Researcher: The site on the transcriptional repressor NrdR from Hyphomonas neptunium mixes nonpolar helical surface with basic and acidic loops. How can one small protein suit all three?

The target is: MRCPFCGSDNTSVKDSRAAEDDTAVRRRRVCESCGARFTTFERVQLREIIVVKRDGKRSLFDREKLQRSILIALRKRPVDRDRIDQMVSGIVRKLESGGETEVPSSEVGELVMEALKRVDPVGYVRYASVYRDFKDPSDFAQFIEKAALEDEDDDADGK

The starting minibinder is: SEKEIMKRILKLIAKLIRKYPVADPEAIEAALDIVEKAVENGGSEESIKEVAEEIEKLFSKRSQ

Predicted structure:
């Protein structure tokens, strides 16, 4: 791996660990020439995914953009970065396993909401308030009520 | 618990949205910021009541 700071090829791996629910390898690296430390992630990329918006505009799926959207929804929430990285990787796996090269942007949004629902109800509501475009406040109220109920332990001995 | 308090307050927000039809993201963000205050105050019945009143004032202004 070439050092991103000095361009030397003399870099070494100091640590390798499974990441993102065993779907990535995180490597900590050191440049032996300049002493810089940096981290790399190795992920499977089965294919490029094209996101199609409602107006028909097409763009490449961007993992970093997706991660930023989730971070914004979870701001001030007690959800650590490793859990967020796992969530992003899980969404990417679902998109790649669907078999389609083009996916509607609404499908990406639904996958994000499904993931947030399991992680944090406030982040779920926050994301939905921006990306679902609720026209009818009663539909939004119903959405919030569902979010409040779905983290209850109704079926296990947890209660 | 913080999780249980948040669920109670989310249910209150839903009731208030039905009473004062509000769906704009800015109003929801402001309401969620108020929810975080209730969590910091330990989620007492008095604290939840004060939060509900504050959110109601916010939503009634925006629905006008």
């Amino acid at each position: 791996m070439r050092c991103p700071f000095c361009g030397s090829d003399n870099t070494s791996v100091k640590d390798s660990r499974a990441a993102e629910d065993d779907t990535a390898v995180r490597r900590r690296r050191v440049c032996e020439s300049c002493g810089a430390r940096f981290t790399t992630f190795e992920r499977v990329q089965l294919r490029e995914i094209i996101v199609v918006k409602r107006d028909g505009k097409r763009s490449l799926f961007d993992r970093e953009k997706l991660q930023r959207s989730i971070l914004i929804a979870l701001r001030k929430r007690p959800v650590d970065r490793d859990r967020i990285d796992q969530m992003v990787s899980g969404i990417v796996r679902k998109l790649e396993s669907g078999g389609e090269t083009e996916v509607p942007s609404s499908e990406v949004g639904e996958l994000v909401m499904e993931a947030l629902k399991r992680v944090d109800p406030v982040g779920y509501v926050r994301y939905a308030s921006v990306y679902r475009d609720f026209k009818d406040p009663s539909d939004f109220a119903q959405f919030i009520e569902k979010a409040a109920l779905e983290d209850e332990d109704d079926d296990a001995d947890g209660k | 618990s913080e999780k249980e308090i948040m669920k109670r307050i989310l249910k209150l927000i839903a009731k208030l949205i039905r009473k004062y039809p509000v769906a704009d993201p800015e109003a929801i963000e402001a309401a969620l910021d108020i929810v975080e205050k209730a969590v910091e105050n330990g989620g007492s019945e008095e604290s939840i009541k004060e939060v509900a009143e504050e959110i109601e004032k916010l939503f009634s202004k925006r629905s006008q």

Modeller: Every structure and binding effect here is computed rather than measured. Residues numbered up to 64 are the binder's, and higher numbers are the target's.

Researcher: Binder Lys7, in helix 1, rests against target Ala148, and Glu36, in helix 2, pairs with Arg77. Is p.Lys7Leu/p.Glu36Leu harmful or helpful?

Modeller: Neither, by prediction, so the starting design remains our template. Leu7 meets Ala148 and Asp151, while Leu36 meets Arg77 and Val122. Added packing may offset the lost salt bridge.

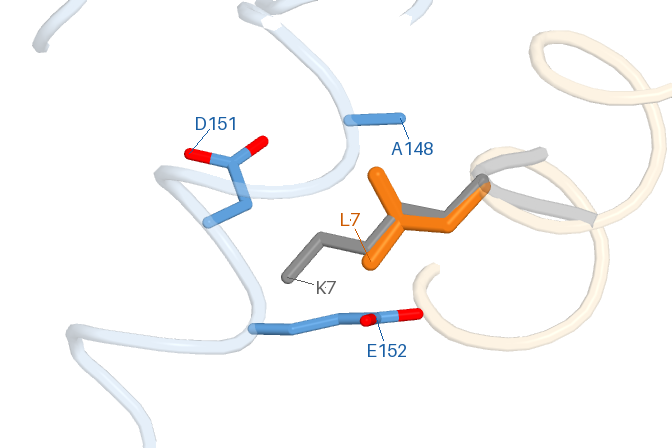
Binder p.Lys7Leu, old side chain gray and new orange, with target Ala148, Asp151 and Glu152 in blue. Each close-up shows one of several predicted models, with close polar atoms joined by dashes; the text follows the consensus of the predictions, so the two can differ.

Researcher: Lys11 lies against Ala148 and Leu149, and loop residue Pro21 against Pro137. Should p.Lys11Leu/p.Pro21Arg be considered a gain-of-binding variant?

Modeller: Yes, the predicted gain is large, and it becomes the template. Both retain their contacts, while Leu11 adds Glu145 and Arg21 forms a salt bridge with Asp136. Lys7 also pairs with Glu152. Nonpolar packing and charge matching could both contribute.

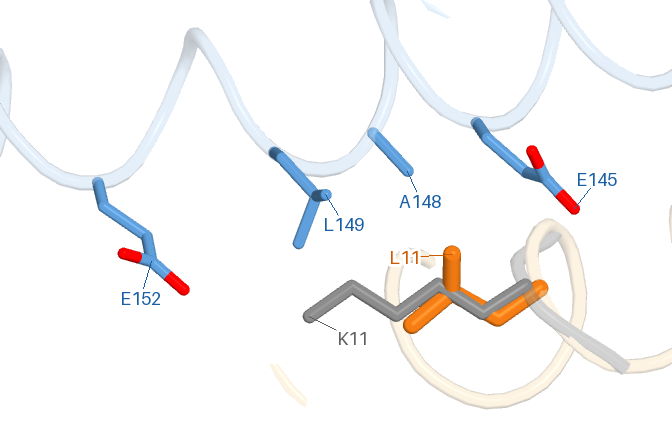
p.Lys11Leu with target Glu145, Ala148 and Leu149.

Researcher: Arg21 pairs with Asp136, Ala23 touches Pro137 and Phe140, Glu29 pairs with Arg75 and Arg126, and Glu36 with Arg77 and Arg126. With p.Arg21Lys/p.Ala23Lys/p.Glu29Tyr/p.Glu36Leu, would binding suffer?

Modeller: Yes, modelled binding suffers greatly. Both lysines touch Pro137, Lys23 also meets Lys135, Tyr29 lies against Arg126, and Leu36 against Arg77 and Val122. The lost salt bridges probably outweigh a new one between Asp33 and Arg126.

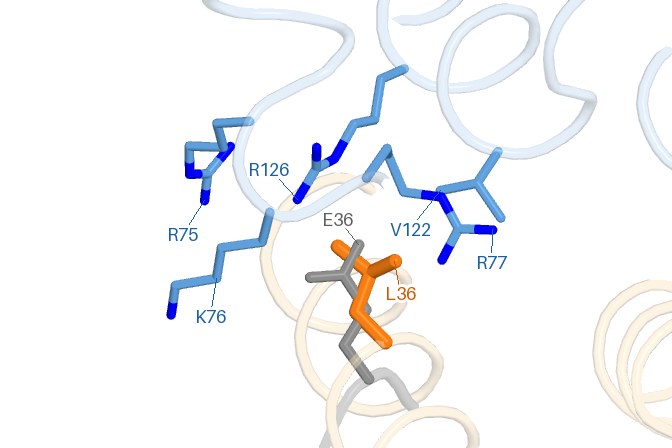
p.Glu36Leu with target Arg77, Val122 and Arg126.

Researcher: Val22 grazes Pro137, and Asp33 grazes Arg75 and Lys76. Does p.Val22Leu/p.Asp33Glu bind less well than the template?

Modeller: No, about as well in the predictions, so the template stays. Leu22 remains peripheral. Glu33 pairs with Arg75, perhaps balancing the loss of the Lys7–Glu152 and Glu36–Arg77 bridges.

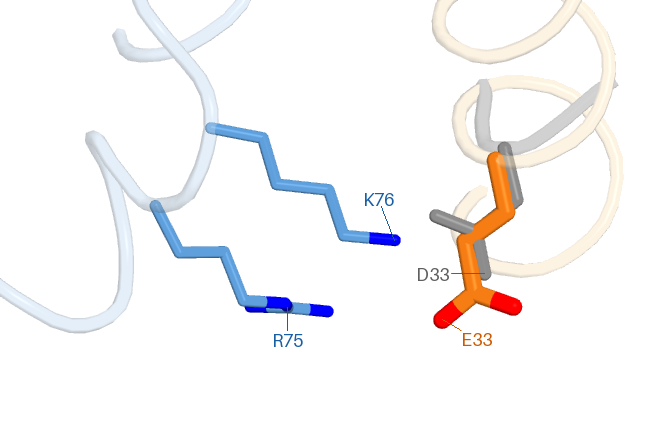
p.Asp33Glu with target Arg75 and Lys76.

Researcher: Ala14 sits against Ala141, Ile144 and Glu145, Arg18 pairs with Glu145, Val22 skims Pro137, and Ile28 meets Ser129 and Phe140. Will NrdR be bound less tightly after p.Ala14Phe/p.Arg18Asp/p.Val22Leu/p.Ile28His?

Modeller: Yes, far less tightly, by prediction. No reliable binding arrangement emerges, so crowding by Phe14 and repulsion between Asp18 and Glu145 are only conjectures.

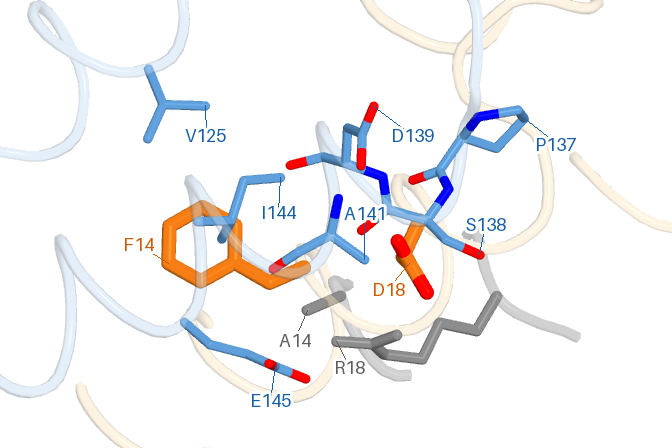
p.Ala14Phe/p.Arg18Asp overlaid on the template's pose, with target Ala141, Ile144 and Glu145.

Researcher: Glu2 pairs with Arg77, Lys3 brushes Asp151 and Asp155, and Glu29 bridges Arg75 and Arg126. Is p.Glu2Asp/p.Lys3Arg/p.Glu29Asp harmful or helpful?

Modeller: Helpful, the predictions suggest, and this is the new template. Asp2 has no lasting contact, Arg3 brushes Asp151, and Asp29 keeps both bridges. Elsewhere, Met6 gains Pro121, Leu32 gains Val125, and Asp33 pairs with Lys76. The shorter acid at 29 may let the helices settle closer.

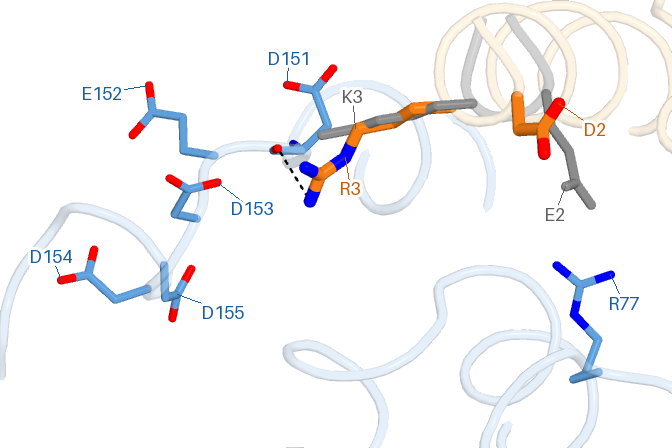
p.Glu2Asp/p.Lys3Arg with target Arg77, Asp151 and Asp155.

Researcher: Asp2 and Ala30 lack steady partners, Arg3 skims Asp151, and Asp29 holds Arg75 and Arg126. Should p.Asp2Glu/p.Arg3Lys/p.Asp29Glu/p.Ala30Lys count as a gain-of-binding variant?

Modeller: No, it loses predicted binding. Glu29 keeps the bridges and Lys3 pairs with Asp155, while Glu2 and Lys30 stay unengaged. The Met6–Pro121 and Asp33–Lys76 contacts disappear, suggesting that the reversions undo a better fit.

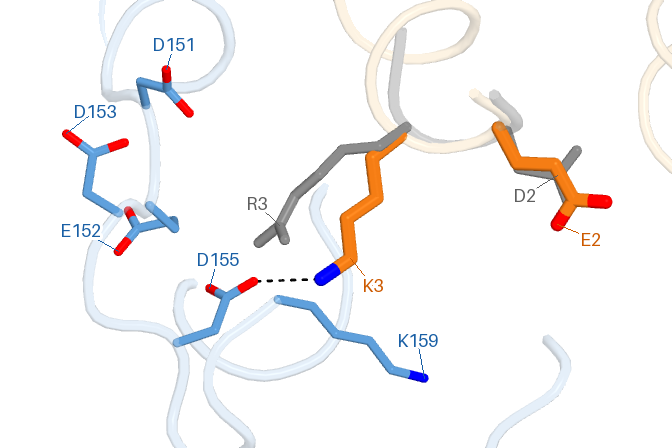
p.Asp2Glu/p.Arg3Lys with target Asp151 and Asp155.

Researcher: Ala14 adjoins Ala141, Ile144 and Glu145, and Asp33 pairs with Arg75, Lys76 and Arg126. If p.Ala14Arg/p.Asp33Ser were made, would binding suffer?

Modeller: Yes, computed binding falls sharply. Arg14 keeps those neighbours and even pairs with Glu145, but Ser33 only grazes Arg126. Removing an acid from this basic patch is probably costly, and bulk at 14 may add strain.

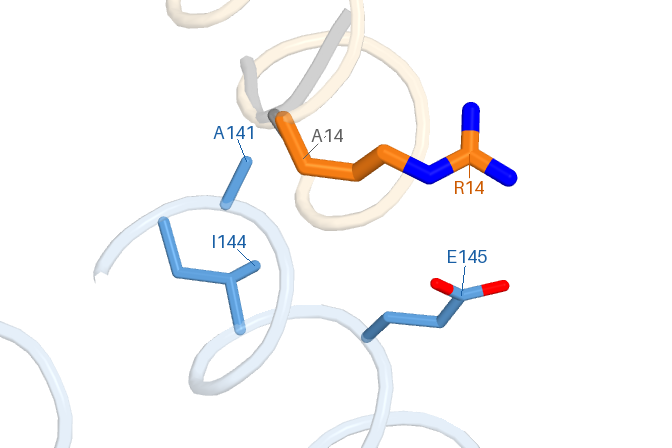
p.Ala14Arg with target Ala141, Ile144 and Glu145.

Researcher: Lys7 now only skims Ala148, Leu149 and Asp151, while Ala14 sits as before. Does p.Lys7Val/p.Ala14Leu bind less well than the template?

Modeller: Yes, much less well, as modelled. Val7 loses touch and Leu14 retains only Ala141. Leu10, Leu11 and Ile17 lose Ile144, Glu145 and Ala141 respectively, as though the larger residue at 14 props the helices apart.

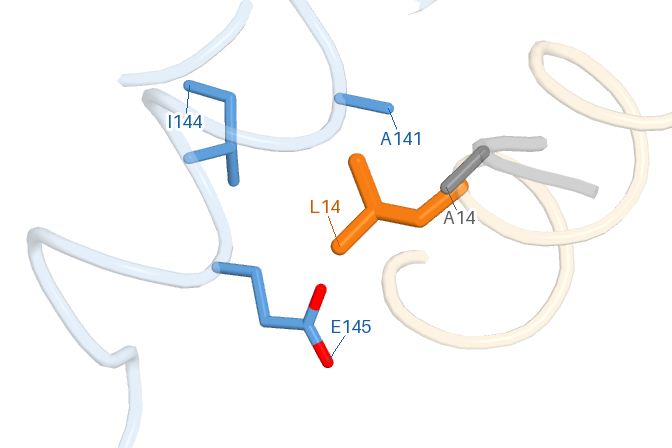
p.Ala14Leu with target Ala141, Ile144 and Glu145.

Researcher: Asp29 pairs with Arg75 and Arg126, and Glu36 with Arg77. Will NrdR be held less tightly after p.Asp29Glu/p.Glu36Ile?

Modeller: Yes, weaker binding is expected. Glu29 keeps both bridges and Ile36 lies against Arg77 and Val122. However, the Met6–Pro121 and Leu32–Val125 contacts vanish, as does Arg21's hydrogen bond to Ser138, so the binder may have shifted.

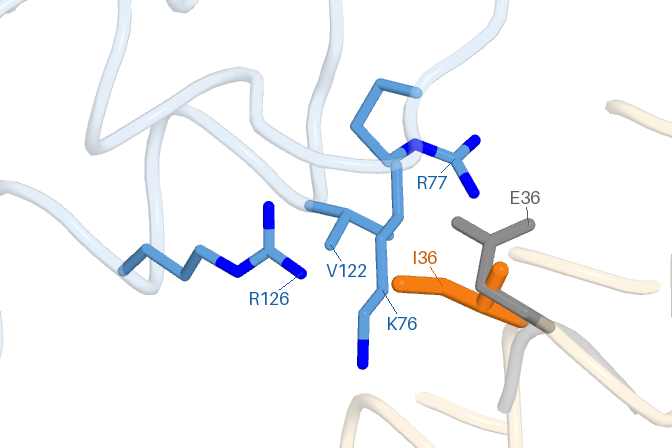
p.Glu36Ile with target Arg77 and Val122.

Researcher: With Arg3 brushing Asp151 and Asp29 bridging the same arginines, is p.Arg3Lys/p.Asp29Glu harmful or helpful?

Modeller: Harmful, by prediction. Lys3 has no stable partner, and although Glu29 keeps its bridges, Met6–Pro121, Leu32–Val125 and Asp33–Lys76 are lost. Charges are unchanged, so geometry is the likelier cause, plausibly the extra methylene at 29.

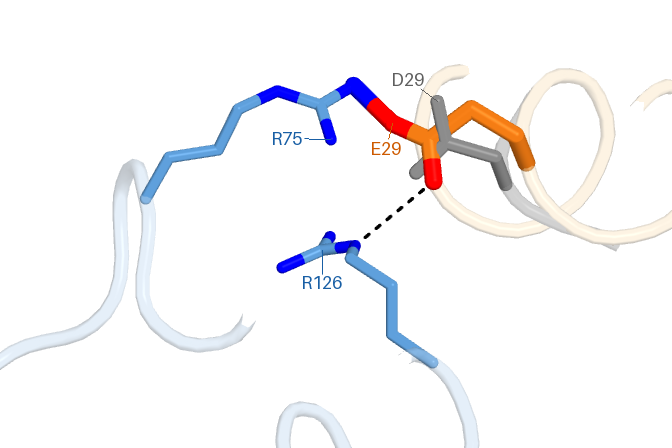
p.Asp29Glu with target Arg75 and Arg126.

Researcher: Leu10 contacts Ile144 and Ala148, Arg18 contacts Ala141 and Glu145, and Ile28 contacts Ser129 and Phe140. Should p.Leu10Tyr/p.Arg18Trp/p.Ile28Glu be considered a gain-of-binding variant?

Modeller: No, the predicted loss is large. The binder cannot be placed with confidence, leaving no contacts to interpret. Bulky rings, a forfeited salt bridge or a charge beside Phe140 could each be responsible.

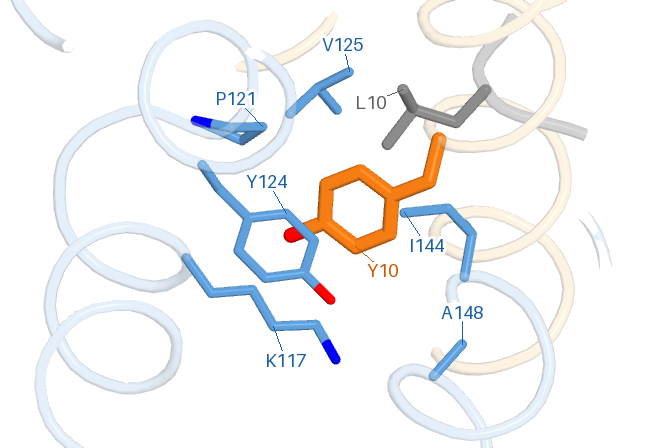
p.Leu10Tyr with target Pro121, Ile144 and Ala148.

Researcher: Leu10 meets Ile144 and Ala148, Val22 skims Pro137, Asp29 holds its arginines, and Leu32 covers Val122, Val125 and Arg126. Would binding suffer with p.Leu10Tyr/p.Val22Ile/p.Asp29Thr/p.Leu32Tyr?

Modeller: Yes, severely, according to the predictions, again without a dependable pose. The tyrosines may not fit where the leucines do, and threonine cannot replace aspartate's charge.

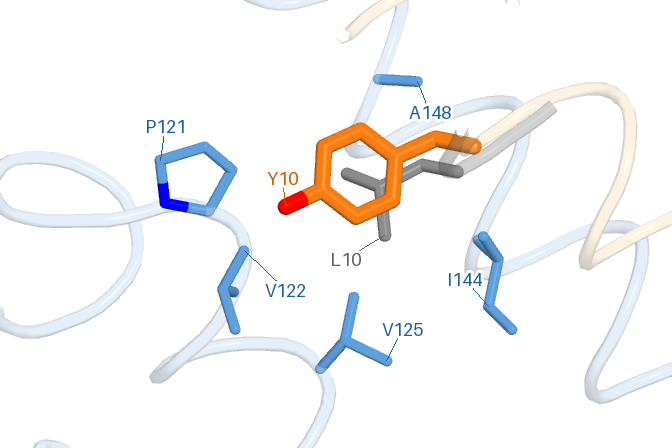
p.Leu10Tyr overlaid on the template's pose, with target Pro121, Val125 and Ile144.

Researcher: Arg3 lightly touches Asp151, and Leu12 has no regular target contact. Does p.Arg3Glu/p.Leu12Ile bind less well than the template?

Modeller: No, predicted binding is similar, and the template stands. Ile12 stays unengaged. Glu3 brings a like charge near Asp151, perhaps tolerated because water screens charges at the interface's edge.

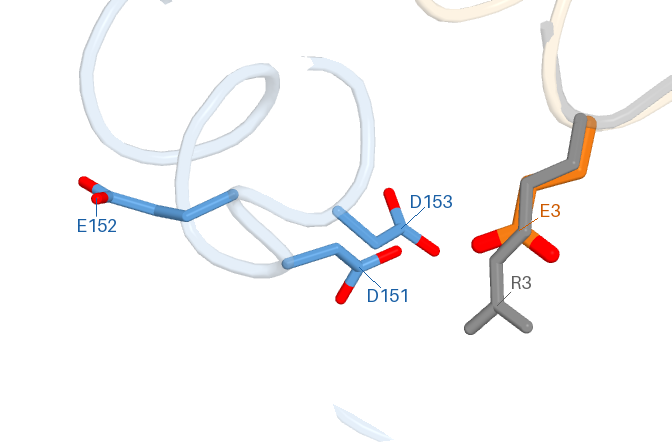
p.Arg3Glu with target Asp151, Glu152 and Asp153.

Researcher: Val22 grazes Pro137, while Val39 in helix 2 and Lys57 in helix 3 lack steady target partners. Will NrdR be bound less tightly after p.Val22Leu/p.Val39Ile/p.Lys57Arg?

Modeller: No, about equally tightly in the model, so nothing is carried forward. Leu22 skims Pro137, Ile39 brushes Arg77, and Arg57 stays clear. These conservative, peripheral changes seem to matter little, although Asp33–Lys76 is lost.

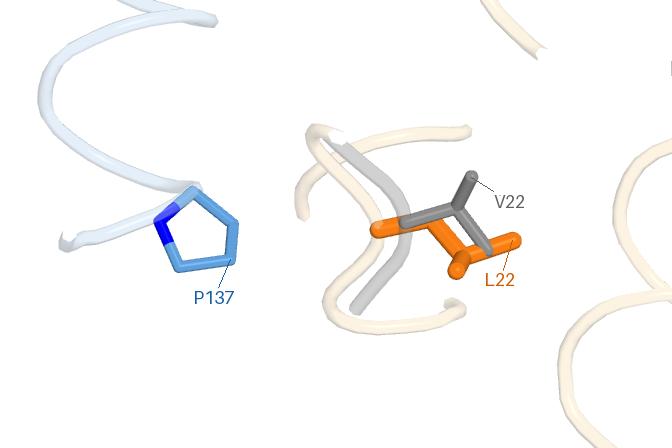
p.Val22Leu with target Pro137.

Researcher: Met6 rests on Pro121 and Val122, Asp33 pairs with Arg75, Lys76 and Arg126, Glu36 pairs with Arg77, and Ile55 has no lasting target contact. Is p.Met6Ala/p.Asp33Glu/p.Glu36Leu/p.Ile55Leu harmful or helpful?

Modeller: Helpful, as computed, and it becomes the template. Ala6 only grazes Arg77 and Val122, Glu33 bridges Arg75 and Arg126, Leu36 lies along Lys76 and Arg77, and Leu55 stays clear. Asp2 now pairs with Arg77 and touches Pro78, though it nears acidic Asp120. Arg21–Pro137 and Leu32–Val122 are lost. A smaller residue at 6 may let the basic loop fit better, but no substitution can be credited alone.

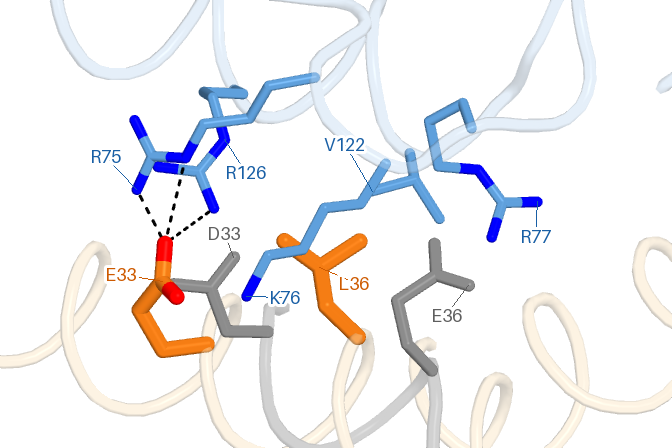
p.Asp33Glu/p.Glu36Leu with target Arg75, Lys76, Arg77 and Arg126.

Researcher: Which design is best overall?

Modeller: That one, predicted to bind far better than the start. It carries p.Glu2Asp/p.Lys3Arg/p.Met6Ala/p.Lys11Leu/p.Pro21Arg/p.Glu29Asp/p.Asp33Glu/p.Glu36Leu/p.Ile55Leu.

Its sequence is: SDREIAKRILLLIAKLIRKYRVADPEAIDAALEIVLKAVENGGSEESIKEVAEELEKLFSKRSQ

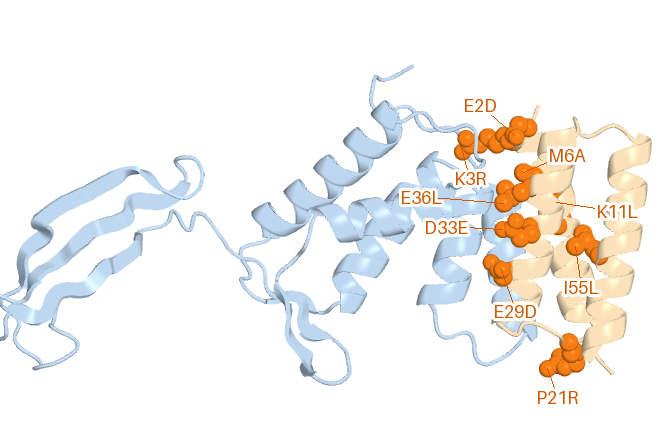
The final complex, target pale blue and binder pale orange, with side chains that differ from the start as orange spheres.

Researcher: What does this target want from a binder?

Modeller: The predictions favor an aliphatic centre, with binder Leu10, Leu11, Ile17, Ile28 and Leu32 against the target's helices and a small alanine at 14. Around it they favor matched charges: Arg18 and Arg21 facing target Glu145 and Asp136, and acids at 29 and 33 facing Arg75 and Arg126, preferably aspartate at 29. Positions 3 and 22 seem tolerant, and leucine can serve at 36, depending on the accompanying changes. They disfavor bulk at 14, tyrosine at 10 or 32, polar residues at 28, and removing those matched charges, although each of these inferences rests on substitutions made in combination.